# Designing a minibinder for the molybdopterin synthase catalytic subunit

A protein surface that mixes aromatic rings, charged side chains and exposed backbone poses a chemical puzzle: a binder must cover the nonpolar parts while compensating any polar groups that lose their water. The site considered here, on the molybdopterin synthase catalytic subunit of Sphingobium, is such a surface.

The target sequence is: MRVTAEDFEPGTELGQLEALPGGAVASFTGLVRDDGGLEALHLEQYPGMTQRQLEAVVAQAADRWPLLGITVIHRHGTLPVGARIVFVGTASSHRVAALESCAFLIDWLKVSAPFWKRAIRADGTGEWVDAHQADDARAAAWRPD

The starting minibinder, 86 residues long, is: MELRTYSFILNGQEYTLIYDAETGDVLRVLPEVSDLEIVDMEPTQTGRLAAFIDFRFRGKLIRAYVLYEKDADGNYEAVAVKAHVV

Here is the predicted structure of the unmutated complex.
């Protein structure tokens, strides 16, 4: 598992997991989405800490489920729309273990991983997406009548 | 000492960090929390300052990562927080 500025190939990572003698592989790839004028997403990482926290959560997954392999790759830096952000892959002899551990790792990356996001727009403006302002705006946008 | 604040929402609860803008040290969190600890602080690859704090509110351990930029006067301004319940 790694935190890196460099792009990765999900197919290569999947091939490595498929070579393990388990029979079940689950994966997720996250991409930068265009959400109305977004040009890029900047991901600021907490050097050292992000890697250590990622290592710890991977160890938790390996302890909780009977896994043969775990691959987590998360990028940092300025990523244009359409760029890959994250790959999670898990391999097991048990379908449920592969699926659940993959979902557990994805949840941790979304909720807990120490990354900060800055939306960069085509006009050169950028805003940090944080809990105070982003949560208020997203809560208002998600709530129905 | 110059005190500044930064507010964020976690699971519907608003928290306000009170920090020393000269150092980036979080000195207090509102509403009243316990066990506030600055766990780590270090510069990022882009020249910003990252801080890692823990505190407890209503029995839950909360972990927060604060990102600071320096302003024109050389003081820290908090620009983003990522937080979760441990």
């Amino acid at each position: 598992m790694r935190v890196t500025a460099e792009d990765f190939e999900p197919g290569t990572e999947l091939g490595q997991l498929e070579a393990l003698p388990g029979g079940a592989v689950a994966s997720f790839t996250g991409l930068v989405r265009d959400d109305g004028g977004l040009e890029a997403l900047h991901l600021e990482q907490y050097p050292g800490m992000t890697q250590r926290q990622l290592e710890a959560v991977v160890a938790q997954a390996a302890d909780r489920w009977p896994l043969l392999g775990i691959t987590v790759i998360h990028r940092h830096g300025t990523l244009p729309v359409g760029a890959r952000i994250v790959f999670v892959g898990t391999a097991s002899s048990h379908r449920v273990a592969a699926l659940e551990s993959c979902a557990f790792l994805i949840d941790w990356l979304k909720v807990s991983a120490p990354f900060w996001k800055r939306a960069i727009r085509a006009d050169g403006t950028g805003e940090w997406v944080d809990a105070h302002q982003a949560d208020d705006a997203r809560a208002a946008a998600w709530r129905p009548d | 000492m110059e005190l500044r604040t930064y507010s964020f929402i976690l699971n519907g609860q608003e928290y306000t960090l009170i920090y020393d803008a000269e150092t980036g040290d979080v000195l207090r969190v509102l509403p009243e929390v316990s066990d506030l600890e600055i766990v780590d602080m270090e510069p990022t690859q882009t020249g910003r300052l990252a801080a890692f704090i823990d505190f407890r509110f209503r029995g839950k351990l909360i972990r927060a990562y604060v990102l600071y930029e320096k302003d024109a006067d050389g003081n820290y301004e908090a620009v983003a927080v990522k937080a979760h319940v441990v």

Every structure and effect described here comes from a computer prediction of the interface, not from measurement. Each round mutates the best design so far, called the template, and mutations carry forward only when the new design improves on it.

## Round 1: Leu67Met

Leu67Met is computed to be strongly unfavorable. Both side chains reach from strand 6 of the binder to target Glu44, Trp116 and Trp128, but the surroundings shift. Binder Gln45 gains contacts with target Leu43, Glu44 and Gln45, while binder Thr44 leaves target Pro47 and binder Phe52 loses its backbone hydrogen bond to target Tyr46. The longer, unbranched methionine may seat the binder differently.

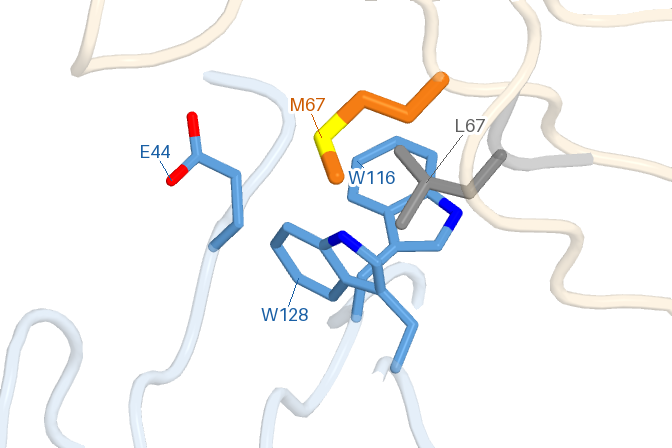
Leu67Met is shown with the old side chain in gray, the new one in orange, and target Glu44, Trp116 and Trp128 in blue. Throughout, dashed lines are the polar contacts of just the one model drawn; the text counts only contacts that most of the models share.

## Round 2: Glu42Gln

With Glu42Gln, computed binding goes up. This strand 4 residue still rests against target Tyr46 and now hydrogen-bonds to the backbone of target Pro47. An amide can donate a hydrogen bond to a carbonyl whereas a carboxylate cannot, which plausibly explains the gain. A hydrogen bond also forms between binder Gln45 and target Gln45. This design becomes the template.

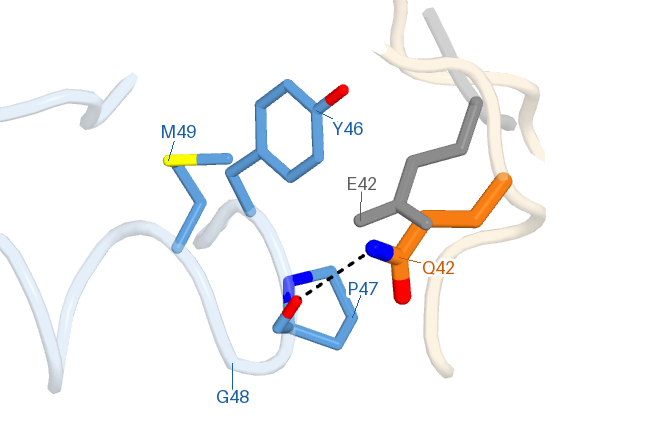
Glu42Gln is shown beside target Tyr46, Pro47, Gly48 and Met49.

## Round 3: Val85Lys

Val85Lys leaves computed binding essentially unchanged. This strand 7 position hydrogen-bonds to target Arg143 through its backbone, which either residue can supply. The bond between binder Gln45 and target Gln45 disappears at no evident cost. The template keeps valine.

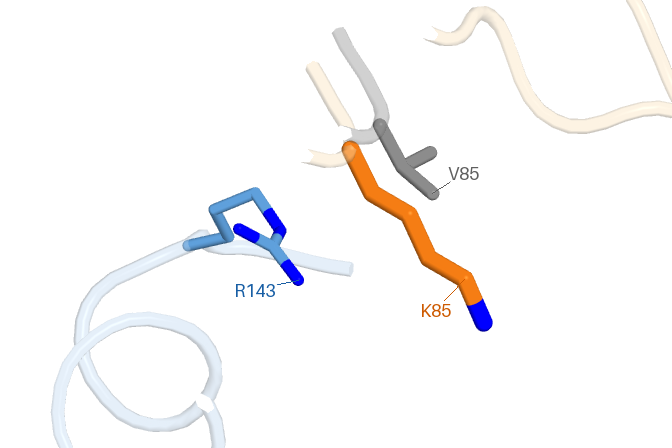
Val85Lys is shown with target Arg143.

## Round 4: Gln45Glu/His84Phe

The pair Gln45Glu/His84Phe is computed to be favorable. Binder loop residue 45 gives up its hydrogen bond to target Gln45 and now only grazes the surface. On strand 7, phenylalanine keeps histidine's contact with target Ser112 and also reaches Val111, a suitable partner for a nonpolar ring. Binder Lys82 gains a hydrogen bond to the backbone of target Leu109. Both mutations enter the template, and their contributions cannot be separated.

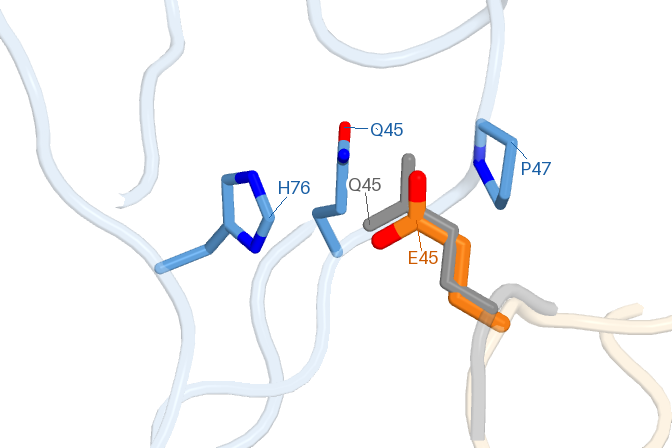
Gln45Glu is shown near target Gln45, Pro47 and His76.

## Round 5: Glu69Leu

Computed binding goes down with Glu69Leu. The glutamate, on strand 6, only brushes target Trp128, and leucine makes no lasting contact. So small a difference does not explain the loss.

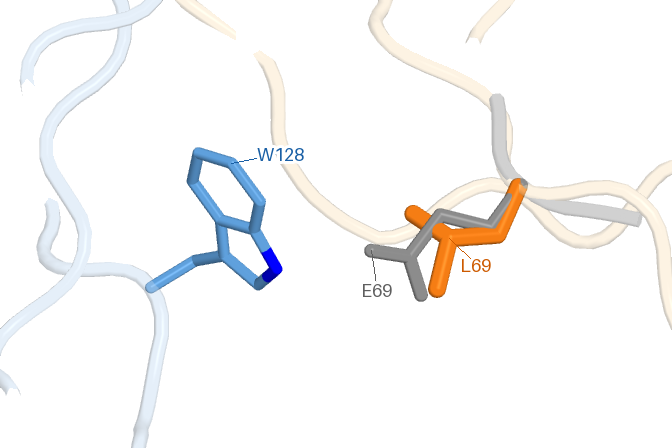
Glu69Leu is shown near target Trp128.

## Round 6: Asp25Asn

Asp25Asn is computed to be neutral. Neither residue at this binder loop position holds a contact with the target, so removing the charge seems to matter little. The template stays as it is.

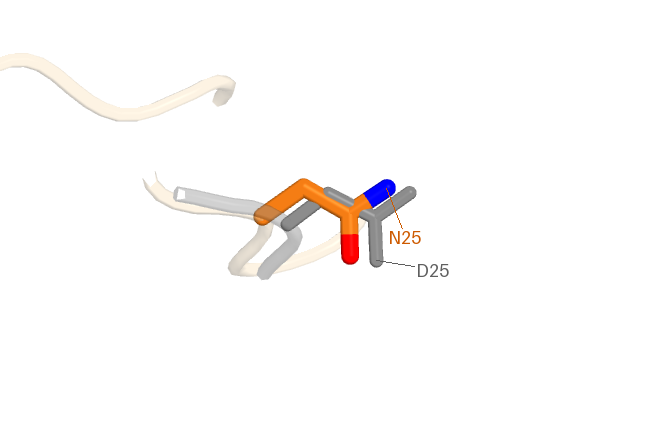
Asp25Asn is shown with no target residue close enough to draw.

## Round 7: Leu67Ala/Glu69Met

Leu67Ala/Glu69Met sends computed binding sharply down, and the binder can no longer be placed reliably on the target. Alanine lacks most of the hydrocarbon that leucine lays against target Glu44, Trp116 and Trp128. Lost packing is a likely cause, although replacing binder Glu69 with a nonpolar residue may contribute, as round 5 suggests.

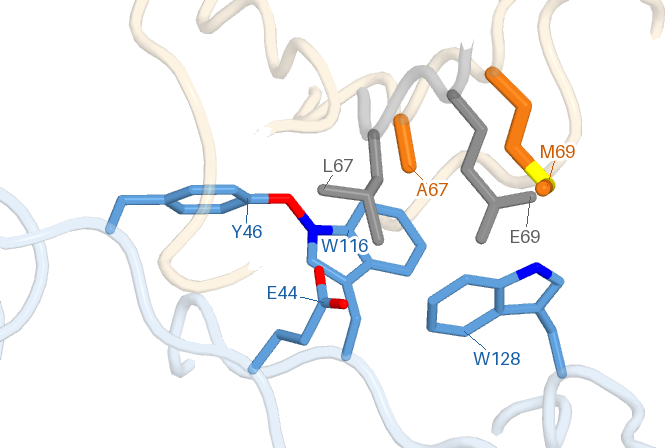
Leu67Ala/Glu69Met is shown with target Glu44, Tyr46, Trp116 and Trp128.

## Round 8: Glu45Tyr/Phe52Met

Computed binding holds steady with Glu45Tyr/Phe52Met. Tyrosine settles against target Gln45 and Pro47, which glutamate only skims. On strand 5, methionine reproduces phenylalanine's packing against target Tyr46 and Met49 and its backbone hydrogen bond to Tyr46. The extra contact brings no net benefit in this pair, and neither mutation is kept.

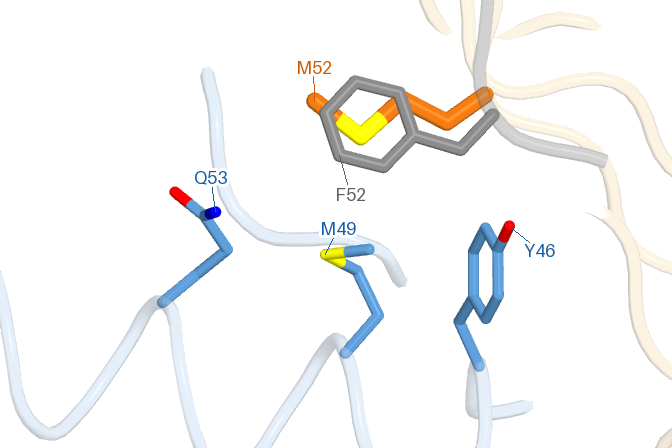
Phe52Met is shown with target Tyr46, Met49 and Gln53.

## Round 9: Leu67Ala/Val85His

Leu67Ala/Val85His is computed to be highly unfavorable, and no dependable binding arrangement emerges. Binder position 85 meets target Arg143 through its backbone and tolerates lysine, so suspicion falls on the loss of leucine's packing against the target tryptophans. Histidine, however, is not tested alone.

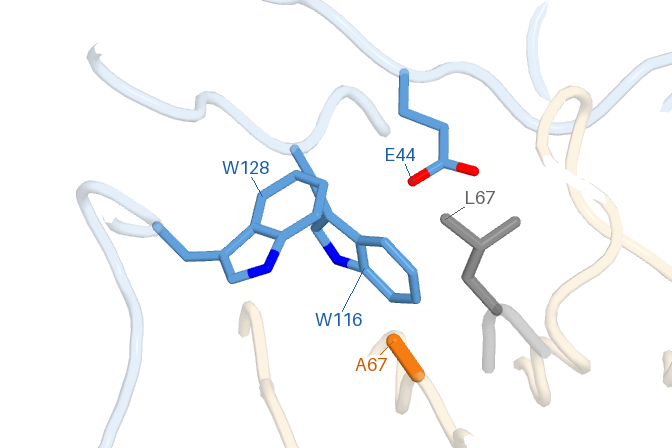
Leu67Ala is shown facing target Glu44, Trp116 and Trp128.

## Round 10: Gln42Arg/Ala80Asp

With Gln42Arg/Ala80Asp, computed binding goes down steeply. Arginine keeps the hydrogen bond to the backbone of target Pro47 but brings positive charge near target Arg52. On strand 7, alanine touches target Trp116 and Trp128, whereas aspartate hydrogen-bonds to Trp116, loses Trp128 and approaches the negative target Asp130.

Binder Tyr65, Leu67 and Val79 also lose contacts, although Tyr65 and Lys82 gain others. Either charge repulsion, or the disturbed packing, could account for the result.

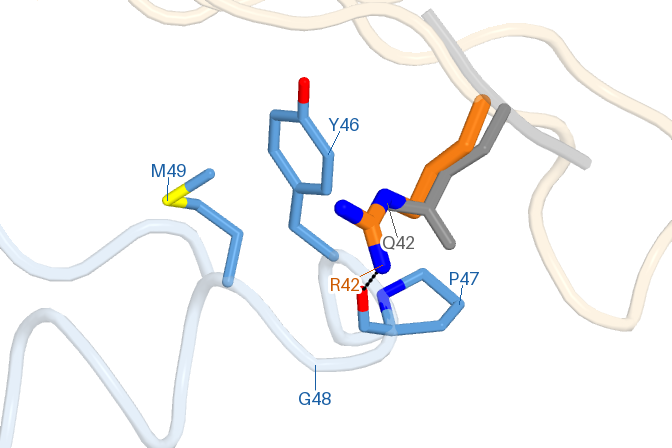
Gln42Arg is shown beside target Tyr46, Pro47, Gly48 and Met49.

## Round 11: Ala80Val

Ala80Val makes little difference to computed binding. Valine lies against target Trp116 and Trp128 just as alanine does, suggesting room for a slightly larger nonpolar group but no reward for it. Alanine remains in the template.

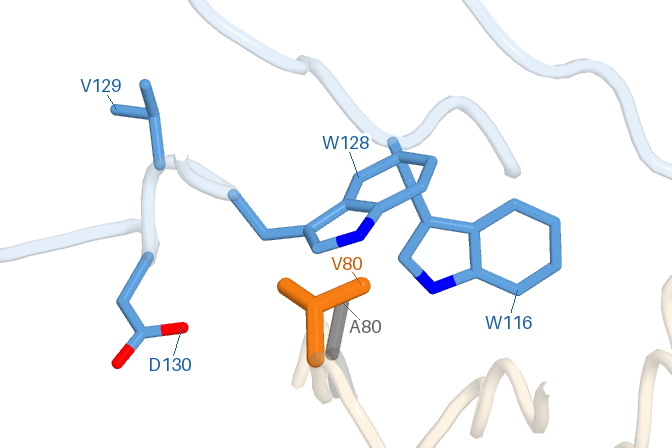
Ala80Val is shown with target Trp116, Trp128, Val129 and Asp130.

## Round 12: Leu67Asp

Leu67Asp is computed to be severely unfavorable, leaving the binder's position uncertain. In leucine's place, a carboxylate would have to shed water against target Trp116 and Trp128 while sitting near the like charge of target Glu44. Both costs probably add to the loss of packing.

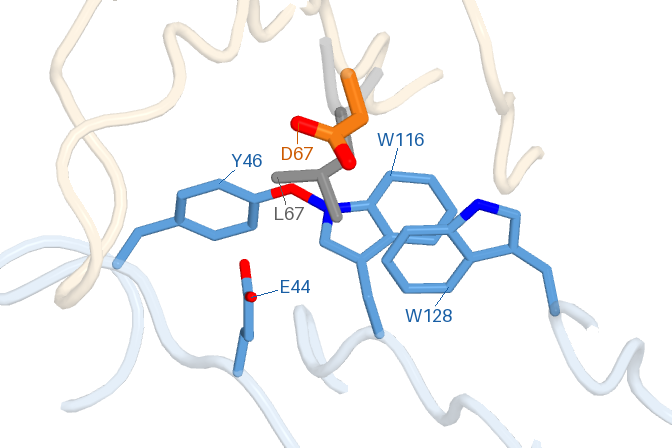
Leu67Asp is shown with target Glu44, Tyr46, Trp116 and Trp128.

## Round 13: Glu69Gln

Glu69Gln has no appreciable effect on computed binding and is not kept. Like leucine in round 5, glutamine loses the faint contact with target Trp128, so that contact seems dispensable. The position may simply prefer a polar side chain.

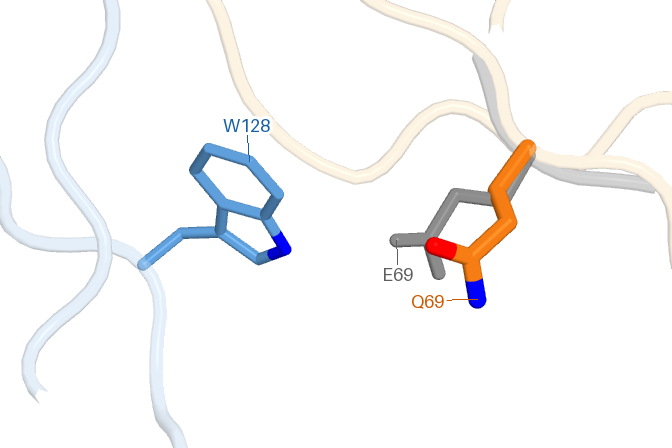
Glu69Gln is shown near target Trp128.

## Round 14: Tyr65Asp/Leu67Met/Val85Leu

Computed binding goes far down with Tyr65Asp/Leu67Met/Val85Leu, and the model finds no convincing placement. In the template, Tyr65 on strand 6 nestles against target Tyr46, Pro114 and Trp116. Replacing its ring with a short, charged group is probably costly, but Leu67Met is already unfavorable alone, so the loss cannot be assigned to one mutation.

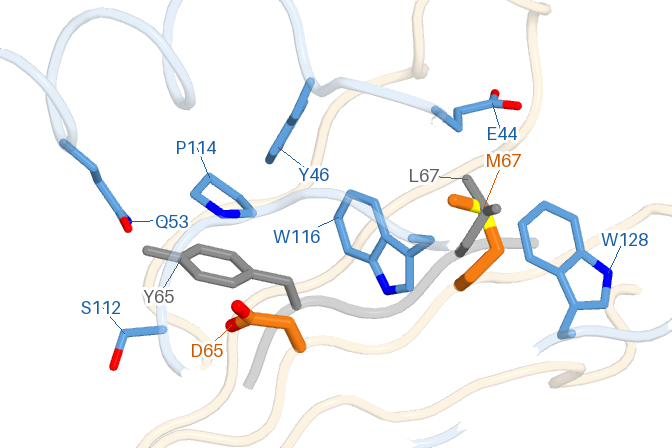
Tyr65Asp/Leu67Met is shown among target residues including Glu44, Tyr46, Pro114, Trp116 and Trp128.

## Round 15: Val79Tyr/Val81Asn/Phe84Met

Val79Tyr/Val81Asn/Phe84Met, all on strand 7, is computed to be very unfavorable. Binder residue 79 still meets target Trp128, and residue 81 still only skirts target Trp116. Methionine keeps target Ser112 but loses Val111, and binder Lys82 loses its hydrogen bond to the backbone of target Leu109. Removing two strand-favoring valines may also unsettle the sheet, though no cause is isolated.

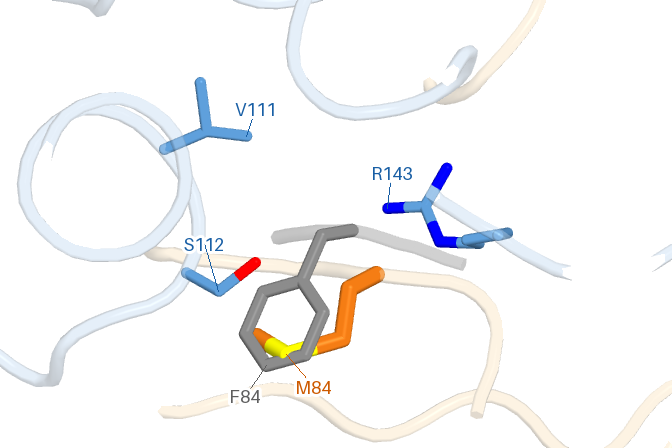
Phe84Met is shown with target Val111, Ser112 and Arg143.

## Round 16: Leu67Met

Leu67Met, now made in the current template, again brings computed binding down, though less than in round 1. Methionine retains target Glu44, Trp116 and Trp128 as partners, so the contacts offer no explanation. Leucine's branched, less flexible shape may fit them better.

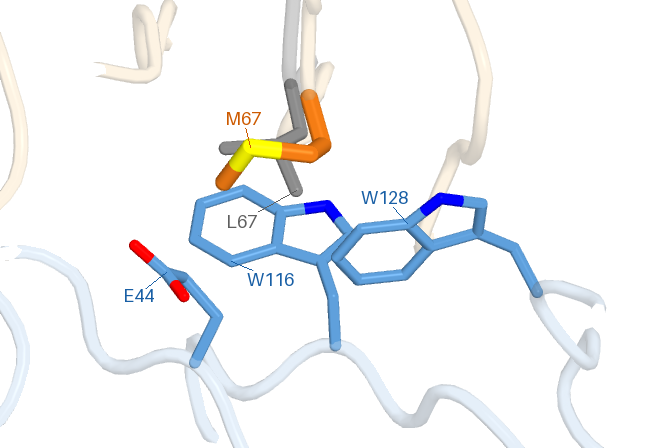
Leu67Met is shown against target Glu44, Trp116 and Trp128.

## Round 17: Asp25Asn/Phe52Ala/Tyr65Trp

Computed binding goes up with Asp25Asn/Phe52Ala/Tyr65Trp. Tryptophan preserves tyrosine's contacts, extends to target Met49 and Gln53, and hydrogen-bonds to the backbone of target Ser112. Alanine releases target Met49 but keeps its packing and backbone hydrogen bond with target Tyr46. Binder Gln42 loses its hydrogen bond to target Pro47, and binder Lys82 its packing against target Ala113.

Shrinking residue 52 may make room for the larger ring at 65, although neither change is tested alone. Binder Asn25 makes no contact and, given round 6, is probably a passenger. All three mutations join the template.

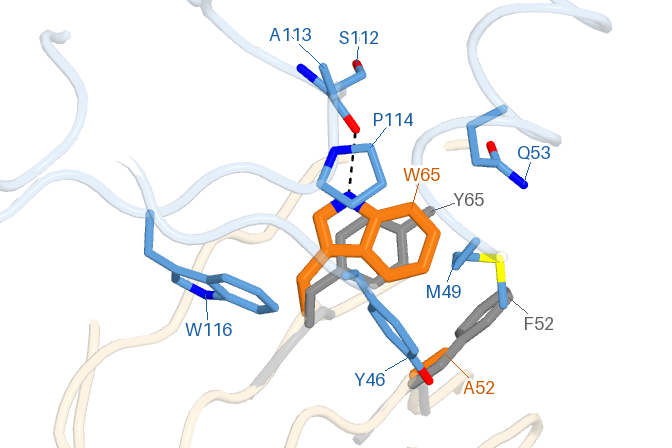
Phe52Ala/Tyr65Trp is shown among target residues including Tyr46, Met49, Gln53, Ser112 and Trp116.

## Round 18: Arg48Gly/Ala52Ser

Arg48Gly/Ala52Ser is computed to be strongly unfavorable. Glycine removes a salt bridge to target Glu44 and packing against target Trp128, and it may loosen binder strand 5. Binder Thr44 also loses target Pro47. Serine keeps alanine's contacts with target Tyr46, so losing arginine is the likelier cause, even though this relieves a close approach to the like charge of target Arg118.

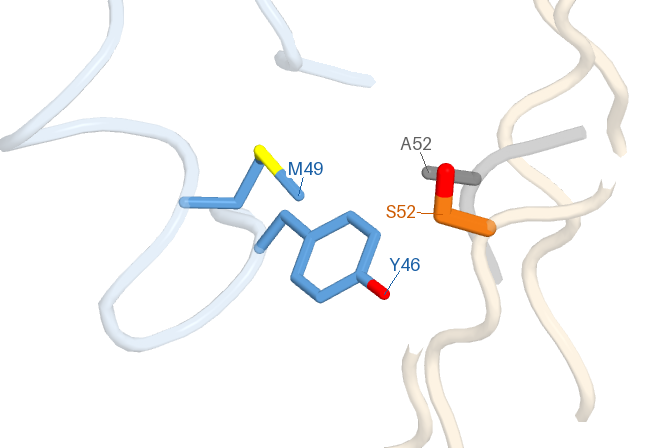
Ala52Ser is shown with target Tyr46 and Met49.

## The resulting design

The best design is the template from round 17, carrying Asp25Asn/Glu42Gln/Gln45Glu/Phe52Ala/Tyr65Trp/His84Phe. Its computed binding is far above that of the start, and its interface is predicted with confidence.

Its sequence is: MELRTYSFILNGQEYTLIYDAETGNVLRVLPEVSDLEIVDMQPTETGRLAAAIDFRFRGKLIRAWVLYEKDADGNYEAVAVKAFVV

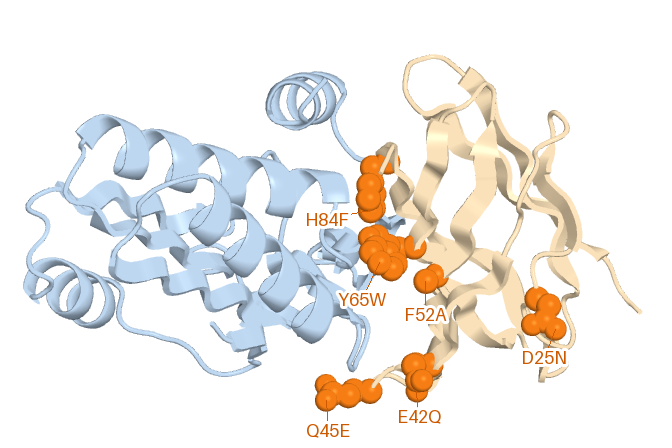
The final complex is shown with the target in pale blue, the binder in pale orange, and side chains that differ from the start as orange spheres.

## What this target wants from a binder

The predictions favor a sheet that covers target Tyr46, Trp116 and Trp128 with nonpolar side chains. On the binder, that means leucine at 67, a large aromatic at 65 and small nonpolar residues at 50, 79 and 80. The best combination found pairs Trp65 with Ala52, whose backbone bonds to target Tyr46. Binder Phe84, favored together with Glu45, rests on target Ser112.

Polar contacts surround this core. Binder Thr44, Thr46 and Arg48 engage target Glu44, binder Asp40 bonds to target Tyr46, and binder Lys82 bonds to the backbone of target Leu109, Lys110 and Ala113. Of these, only Arg48 is probed by mutation. Glutamine is favored over glutamate at binder position 42, although its added hydrogen bond does not persist.

The predictions disfavor methionine or aspartate at binder position 67 and leucine at 69. With less certainty, because the mutations come in groups, they also argue against shrinking Leu67, removing the ring at 65 or the arginine at 48, replacing several strand 7 residues at once, and placing charges at 42 or 80 near like charges on the target.